# Fitting a minibinder to a calponin-homology domain

The binder covers a largely hydrophobic surface of a calponin-homology (CH) domain-containing protein, where several helices meet a loop bordered by acidic side chains.

Target sequence: MRVHKISNVNKALHYITSKGVKLVSIGAEEIVDGNAKMTLGMIWTIILRFAIQDISVEETSAKEGLLLWCQRKTAPYKNVNIQNFHISWKDGLGFCALIHRHRPELIDYGKLRKDDPMTNLNTAFDVAEKYLDIPKMLDAEDIVSTLRPDEKAIMTYVSCYYHAFSGKQKVQYHSVTTRPSQASRK

Starting minibinder, 69 residues: MEEEVIKLLKEAKEKLKQTDDREEQRKIIESFLQKVMKVFDKYGVNYDTKNLKVILYAMLFFIMFKIRQ

All structures and binding outcomes here are computed predictions, with no experimental measurements behind them. Each round mutates the working design, the best binder so far.

## Round 1

Could V54->L/F62->Q weaken the interaction with the target? Yes, it likely does. In binder helix 3, V54 nestles against target M137, A153 and T156, and F62 against target A51, C160 and H163. The variant cannot be placed reliably; leucine may crowd the first site, or polar glutamine may suit the second poorly.

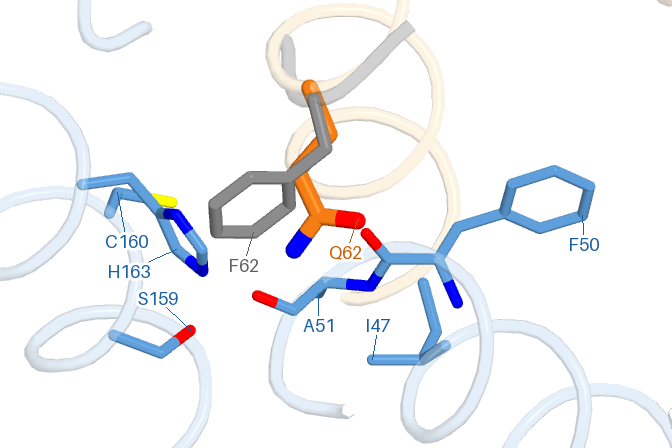
F62->Q near target A51, C160 and H163, with the old side chain gray, the new one orange and target residues blue. These views use one predicted model apiece and draw its polar contacts as dashes; the discussion ignores those that don't recur across predictions.

## Round 2

Is R22->L/I55->L/F61->D predicted to strengthen or weaken binding? It is predicted to weaken it, leaving no dependable binding position. Beforehand, binder R22 forms a salt bridge with target D133, I55 touches target I47, and F61 covers target D133, I134 and C160. Removing a positive charge and adding a negative one near that aspartate plausibly hurts.

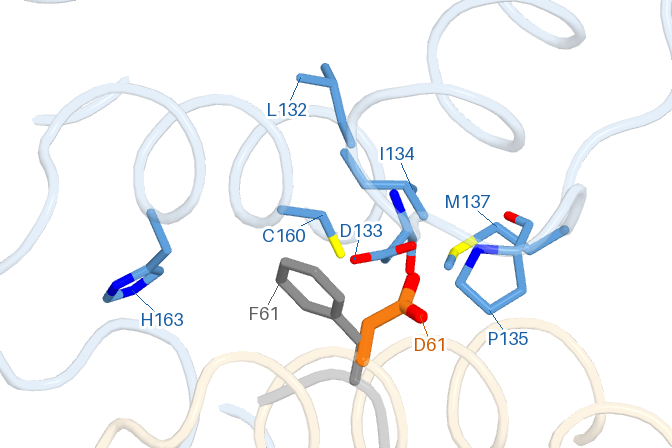
F61->D beside target D133, I134 and C160.

## Round 3

Does binding rise after Y57->F/K66->R? No, predicted binding falls. Binder Y57 lies against target P135 and M137, while binder K66 has no steady partner. The variant's placement is uncertain, and the old contacts do not explain why such conservative changes hurt.

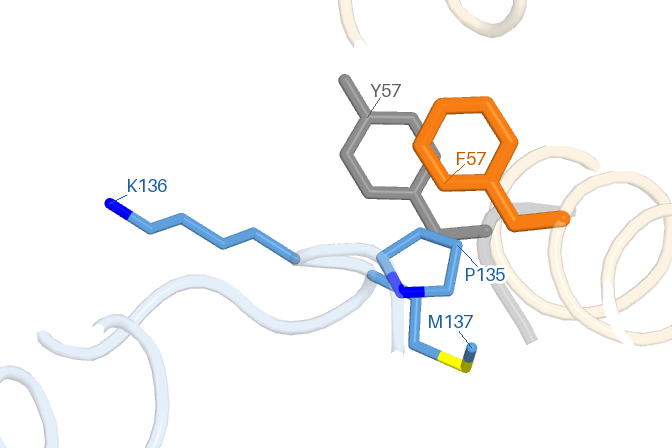
Y57->F beside target P135, K136 and M137.

## Round 4

What is M59->L/F61->N likely to do to binding? Likely diminish it. Binder M59 originally meets target I47, and F61 meets target I134 and its neighbors. No reliable complex emerges, perhaps because small, polar asparagine cannot cover the surface as a ring does.

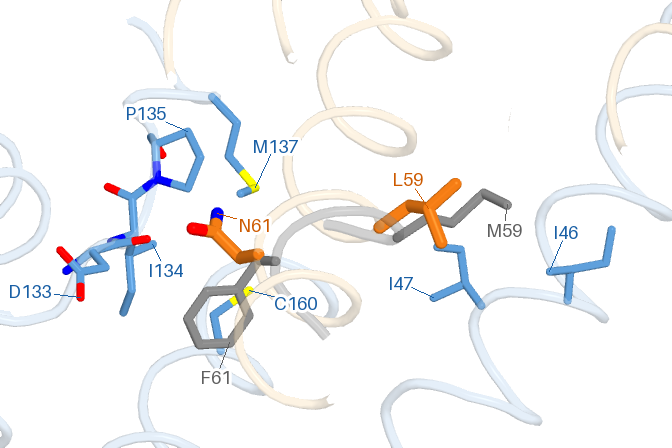
M59->L/F61->N near target I47, I134 and C160.

## Round 5

Which better describes E2->F/N46->M/V54->Q: stronger than the working design, or weaker? Weaker, by prediction, with no settled placement. Binder E2 in helix 1 and N46 in a loop have no steady contacts to lose. Suspicion therefore falls on putting polar glutamine in valine's site by target M137 and A153.

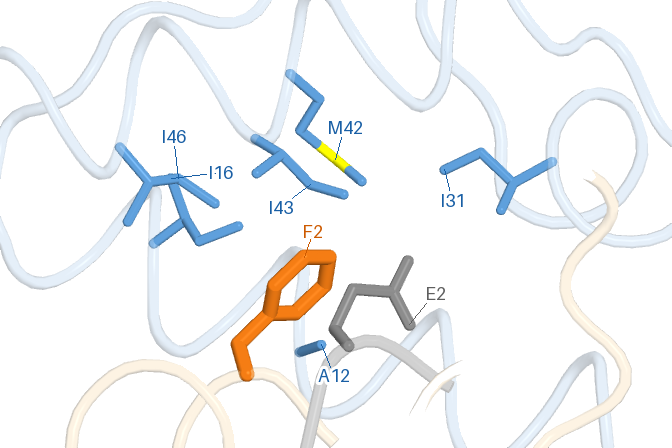
E2->F with target I16, I31 and I43.

## Round 6

What does I6->M/F61->M/F65->S do to the interaction? It is expected to loosen it, and the new contacts are unclear. Binder I6 has no steady partner, but F61 lies on the target loop and F65 against target H163. Losing both rings may leave too little surface buried.

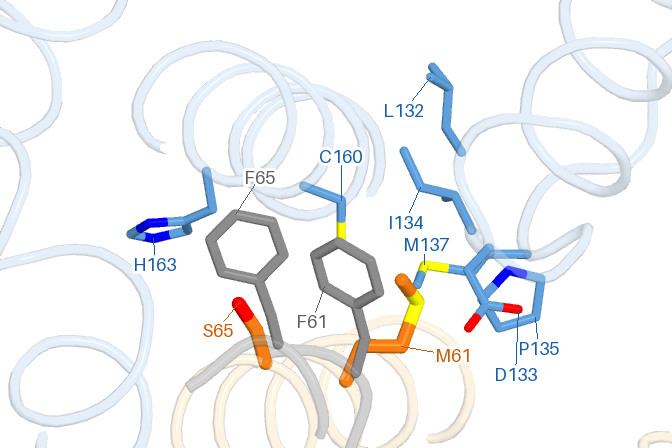
F61->M/F65->S near target I134, C160 and H163.

## Round 7

Could L52->S/F62->I weaken the interaction? Yes, it likely does, so the start remains the working design. The variant has no trustworthy fit. Isoleucine may not span target A51, C160 and H163 as phenylalanine does. Binder L52 makes no steady target contact, though serine there could destabilize helix 3.

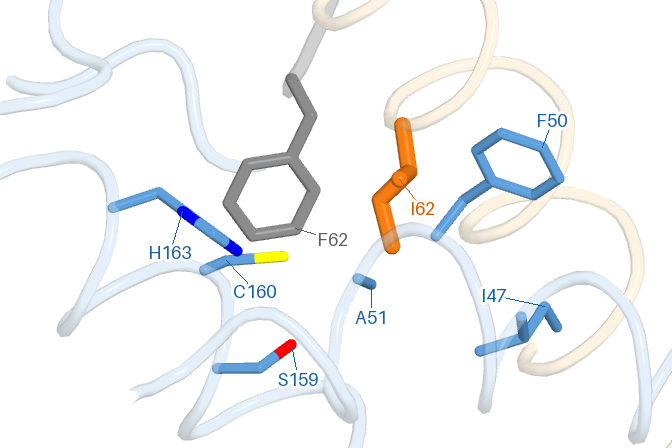
F62->I near target A51, C160 and H163.

## Round 8

Is F65->R predicted to strengthen or weaken binding? It is predicted to strengthen it greatly, and is carried forward. Near the end of binder helix 3, arginine keeps phenylalanine's contact with target H163 and adds a hydrogen bond to its backbone as the binder shifts. A long side chain with a polar tip seems well suited to this edge of the patch.

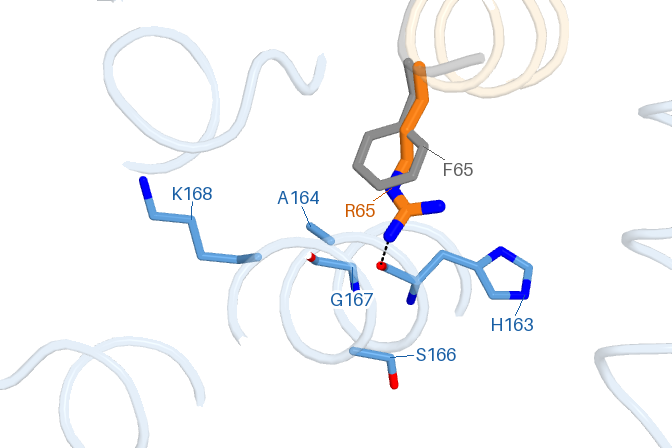
F65->R beside target H163, A164 and G167.

## Round 9

Does binding rise after Y57->F/R65->P? No, predicted binding falls sharply. Binder F57 keeps target P135 and M137 but loses K136. Proline gives up the hold on target H163 and may distort the helix. In the shifted complex, binder R68 also loses its salt bridge to target D133.

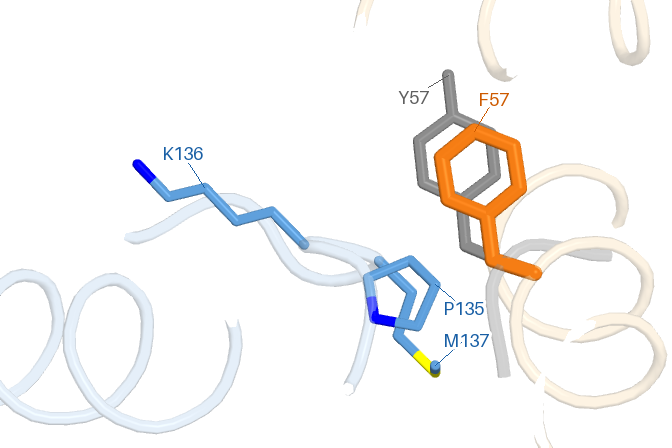
Y57->F near target P135, K136 and M137.

## Round 10

What is L9->Y likely to do to binding? Likely diminish it substantially. Neither side chain at this helix 1 position steadily touches the target, yet the binder moves and its R68 parts from target D133. Bulky tyrosine may act indirectly, disturbing how the binder's helices fit together.

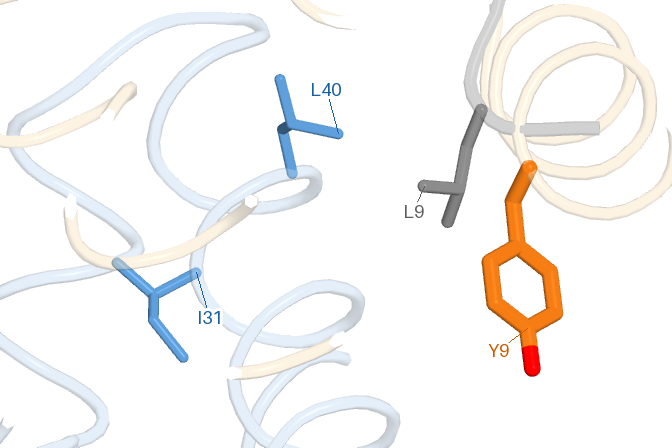
L9->Y with target I31 and L40.

## Round 11

Is I55->M/I63->M/Q69->K a stronger or weaker binder than the working design? A much weaker one, by prediction. Binder position 55 extends its reach from target W44 to I43 and I47 as well, and M63 finds target F50. Meanwhile, binder position 69 stops grazing target V171, and packing against target D142 and K136 is lost. These mixed changes do not readily explain so large a drop.

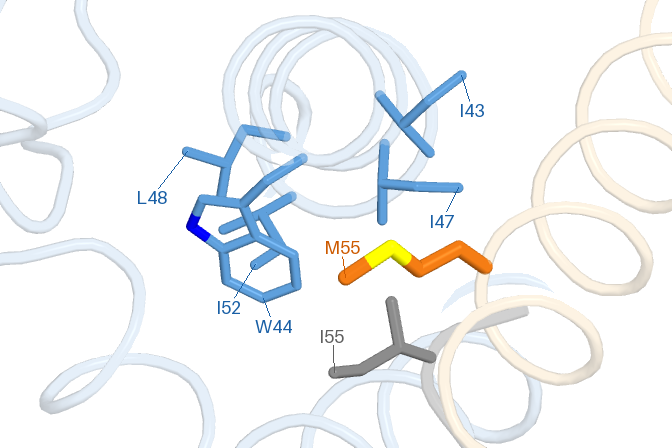
I55->M beside target I43, W44 and I47.

## Round 12

What does R68->L/Q69->R do to the interaction? It is predicted to loosen it severely. The binder sits differently: its position 68 trades a salt bridge with target D133 for contacts with target A36 and T39, and its R69 has no steady partner. The lost charge pair may help orient helix 3.

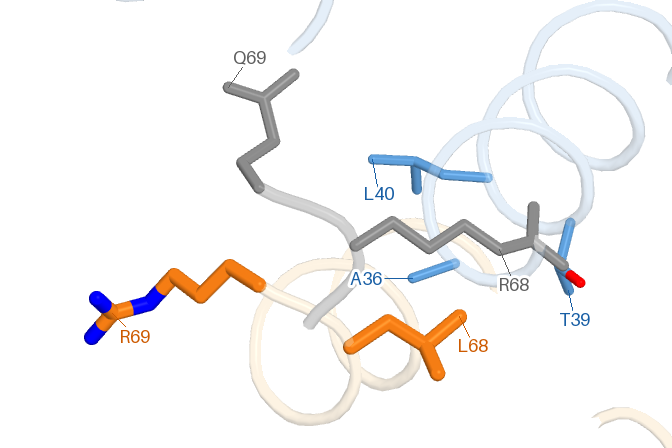
R68->L/Q69->R with target A36, T39 and L40.

## Round 13

Could E2->M/R22->I/F61->L weaken the interaction? Yes, likely by a wide margin, with no credible placement left. Binder E2 has no steady contact, but R22 in helix 2 pairs with target D133 and hydrogen-bonds to the backbone of target E129 and K130. Isoleucine can do neither, and losing the binder's ring at 61 may add to the cost.

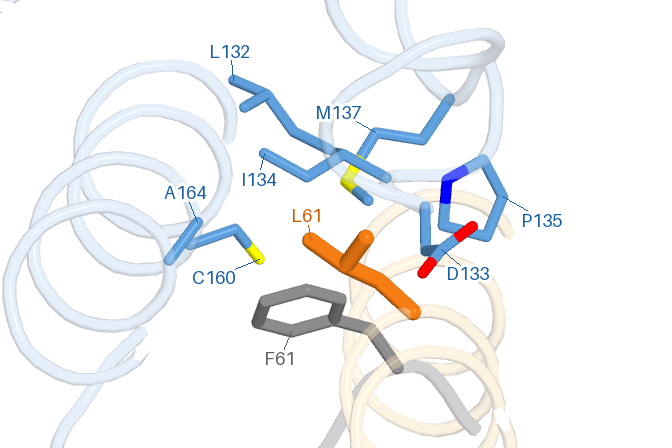
F61->L near target D133, I134 and C160.

## Round 14

Is I29->M/F61->W predicted to strengthen or weaken binding? It is predicted to strengthen it, and both mutations are kept. Binder position 29, in helix 2, touches target P135 before and after. Tryptophan retains phenylalanine's contacts, adds target P135, H163 and A164, and hydrogen-bonds to the backbone of target L132 and D133. Its larger ring and NH group plausibly help, though neither mutation is tested alone.

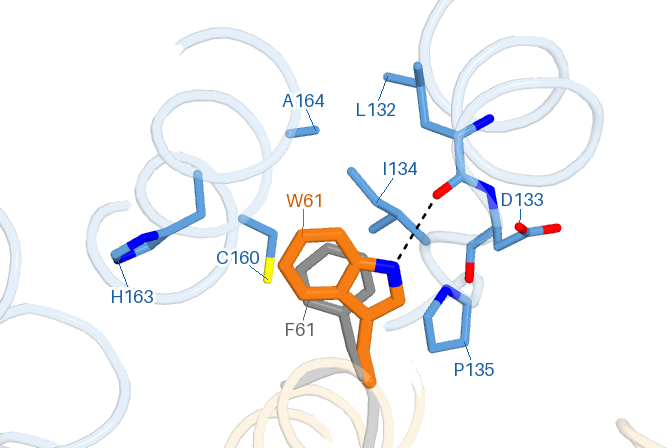
F61->W among target L132, D133, P135 and H163.

## Round 15

Does binding rise after K13->V/N51->L/M59->L? Yes, predicted binding rises, and all three join the working design. Where asparagine only brushes target D150 and A153, binder L51 settles against target A51, K152 and A153. Binder V13 stays off the interface, while L59 leaves target I47 and just grazes I43.

The binder also shifts, bringing its I6 to target L40 and its F40 to target W44. Broader hydrophobic contact may explain the joint gain.

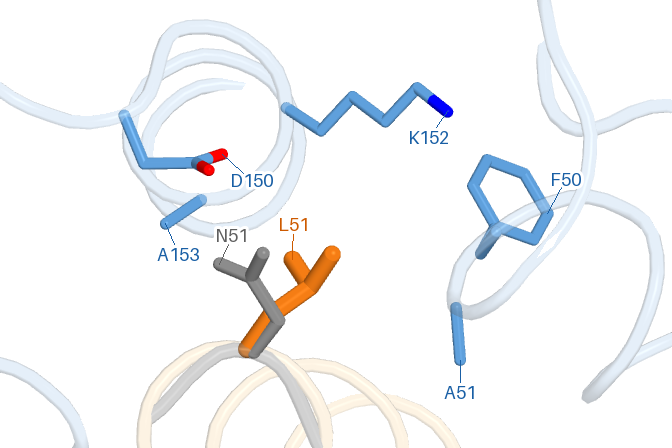
N51->L beside target A51, K152 and A153.

## Round 16

What is Y57->F/W61->F likely to do to binding? Likely little, and the working design stays. Binder F57 still meets target P135 and M137. Binder F61 covers the target loop and C160 but lacks tryptophan's hydrogen bonds, suggesting that the rings matter more here than their polar groups.

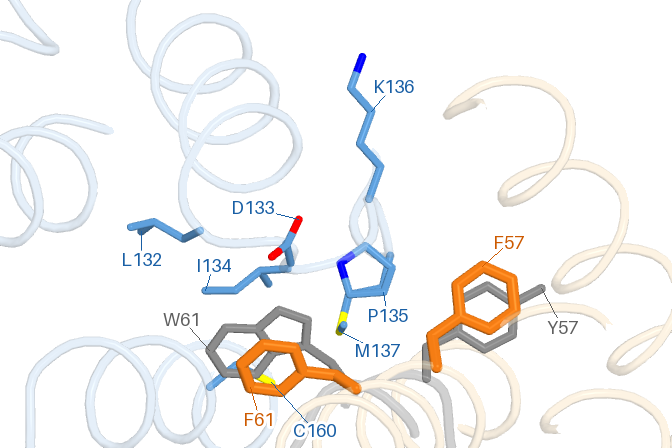
Y57->F/W61->F near target I134, P135, M137 and C160.

## Round 17

Is W61->F/K66->R stronger or weaker than the working design? Neither; predicted binding is about equal, and the mutations are not kept. Binder position 61 again loses its hydrogen bonds, and position 66 moves from target K11, A12 and Y15 to A28. Binder F40 leaves target W44, but new contacts with target S159 and A164 may compensate.

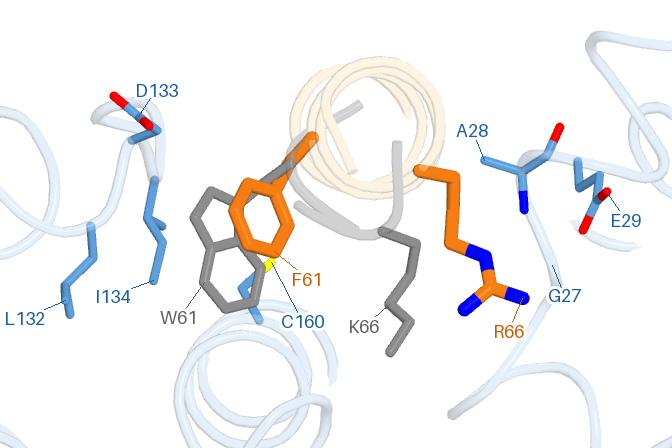
W61->F/K66->R with target A28, D133, I134 and C160.

## Round 18

What does R22->E/R65->P do to the interaction? It is expected to loosen it drastically. Binder position 22 loses its salt bridge and backbone bonds, and now puts a negative charge near target E129. Proline removes the hydrogen bond to target H163. Both plausibly contribute as the binder adopts a different orientation.

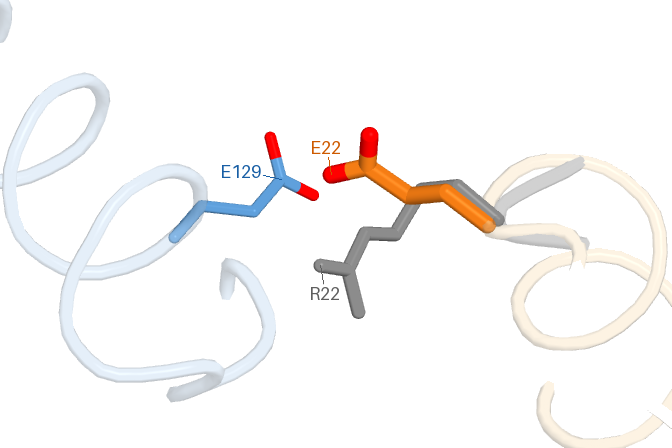
R22->E beside target E129.

## What this target wants from a binder

The best design comes from round 15 and carries K13->V/I29->M/N51->L/M59->L/F61->W/F65->R. It is predicted to bind far better than the start, with a confidently modelled interface.

Final sequence: MEEEVIKLLKEAVEKLKQTDDREEQRKIMESFLQKVMKVFDKYGVNYDTKLLKVILYALLWFIMRKIRQ

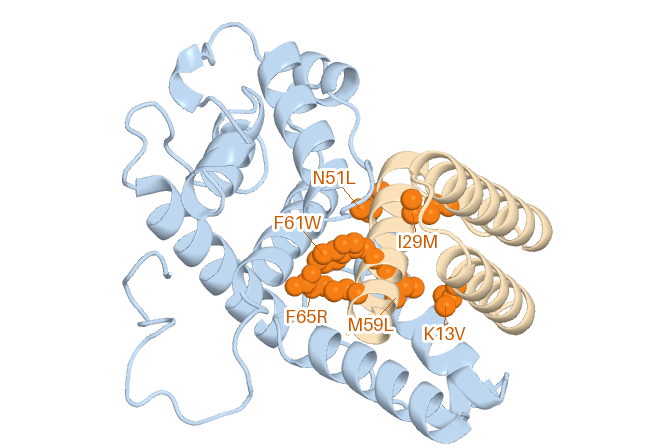
The final complex, with the target pale blue, the binder pale orange and side chains that differ from the start as orange spheres.

The predictions favor a hydrophobic face on binder helix 3: leucine at 51, compact valine at 54, isoleucine at 55, and aromatic rings at 57, 61 and 62. In the final design, phenylalanine appears acceptable at 57 and 61.

Around that face, they favor positive side chains. Binder R65, bonding to the backbone of target H163, has the clearest individual support, while binder R22, R26 and K50 pair with target D133, E129 and D142, respectively.

They disfavor tyrosine at binder position 9. Judging from combined mutations, they also disfavor nonaromatic residues at 61 or 62, larger residues at 54, proline at 65, and removing the positive charge at 22 or 68.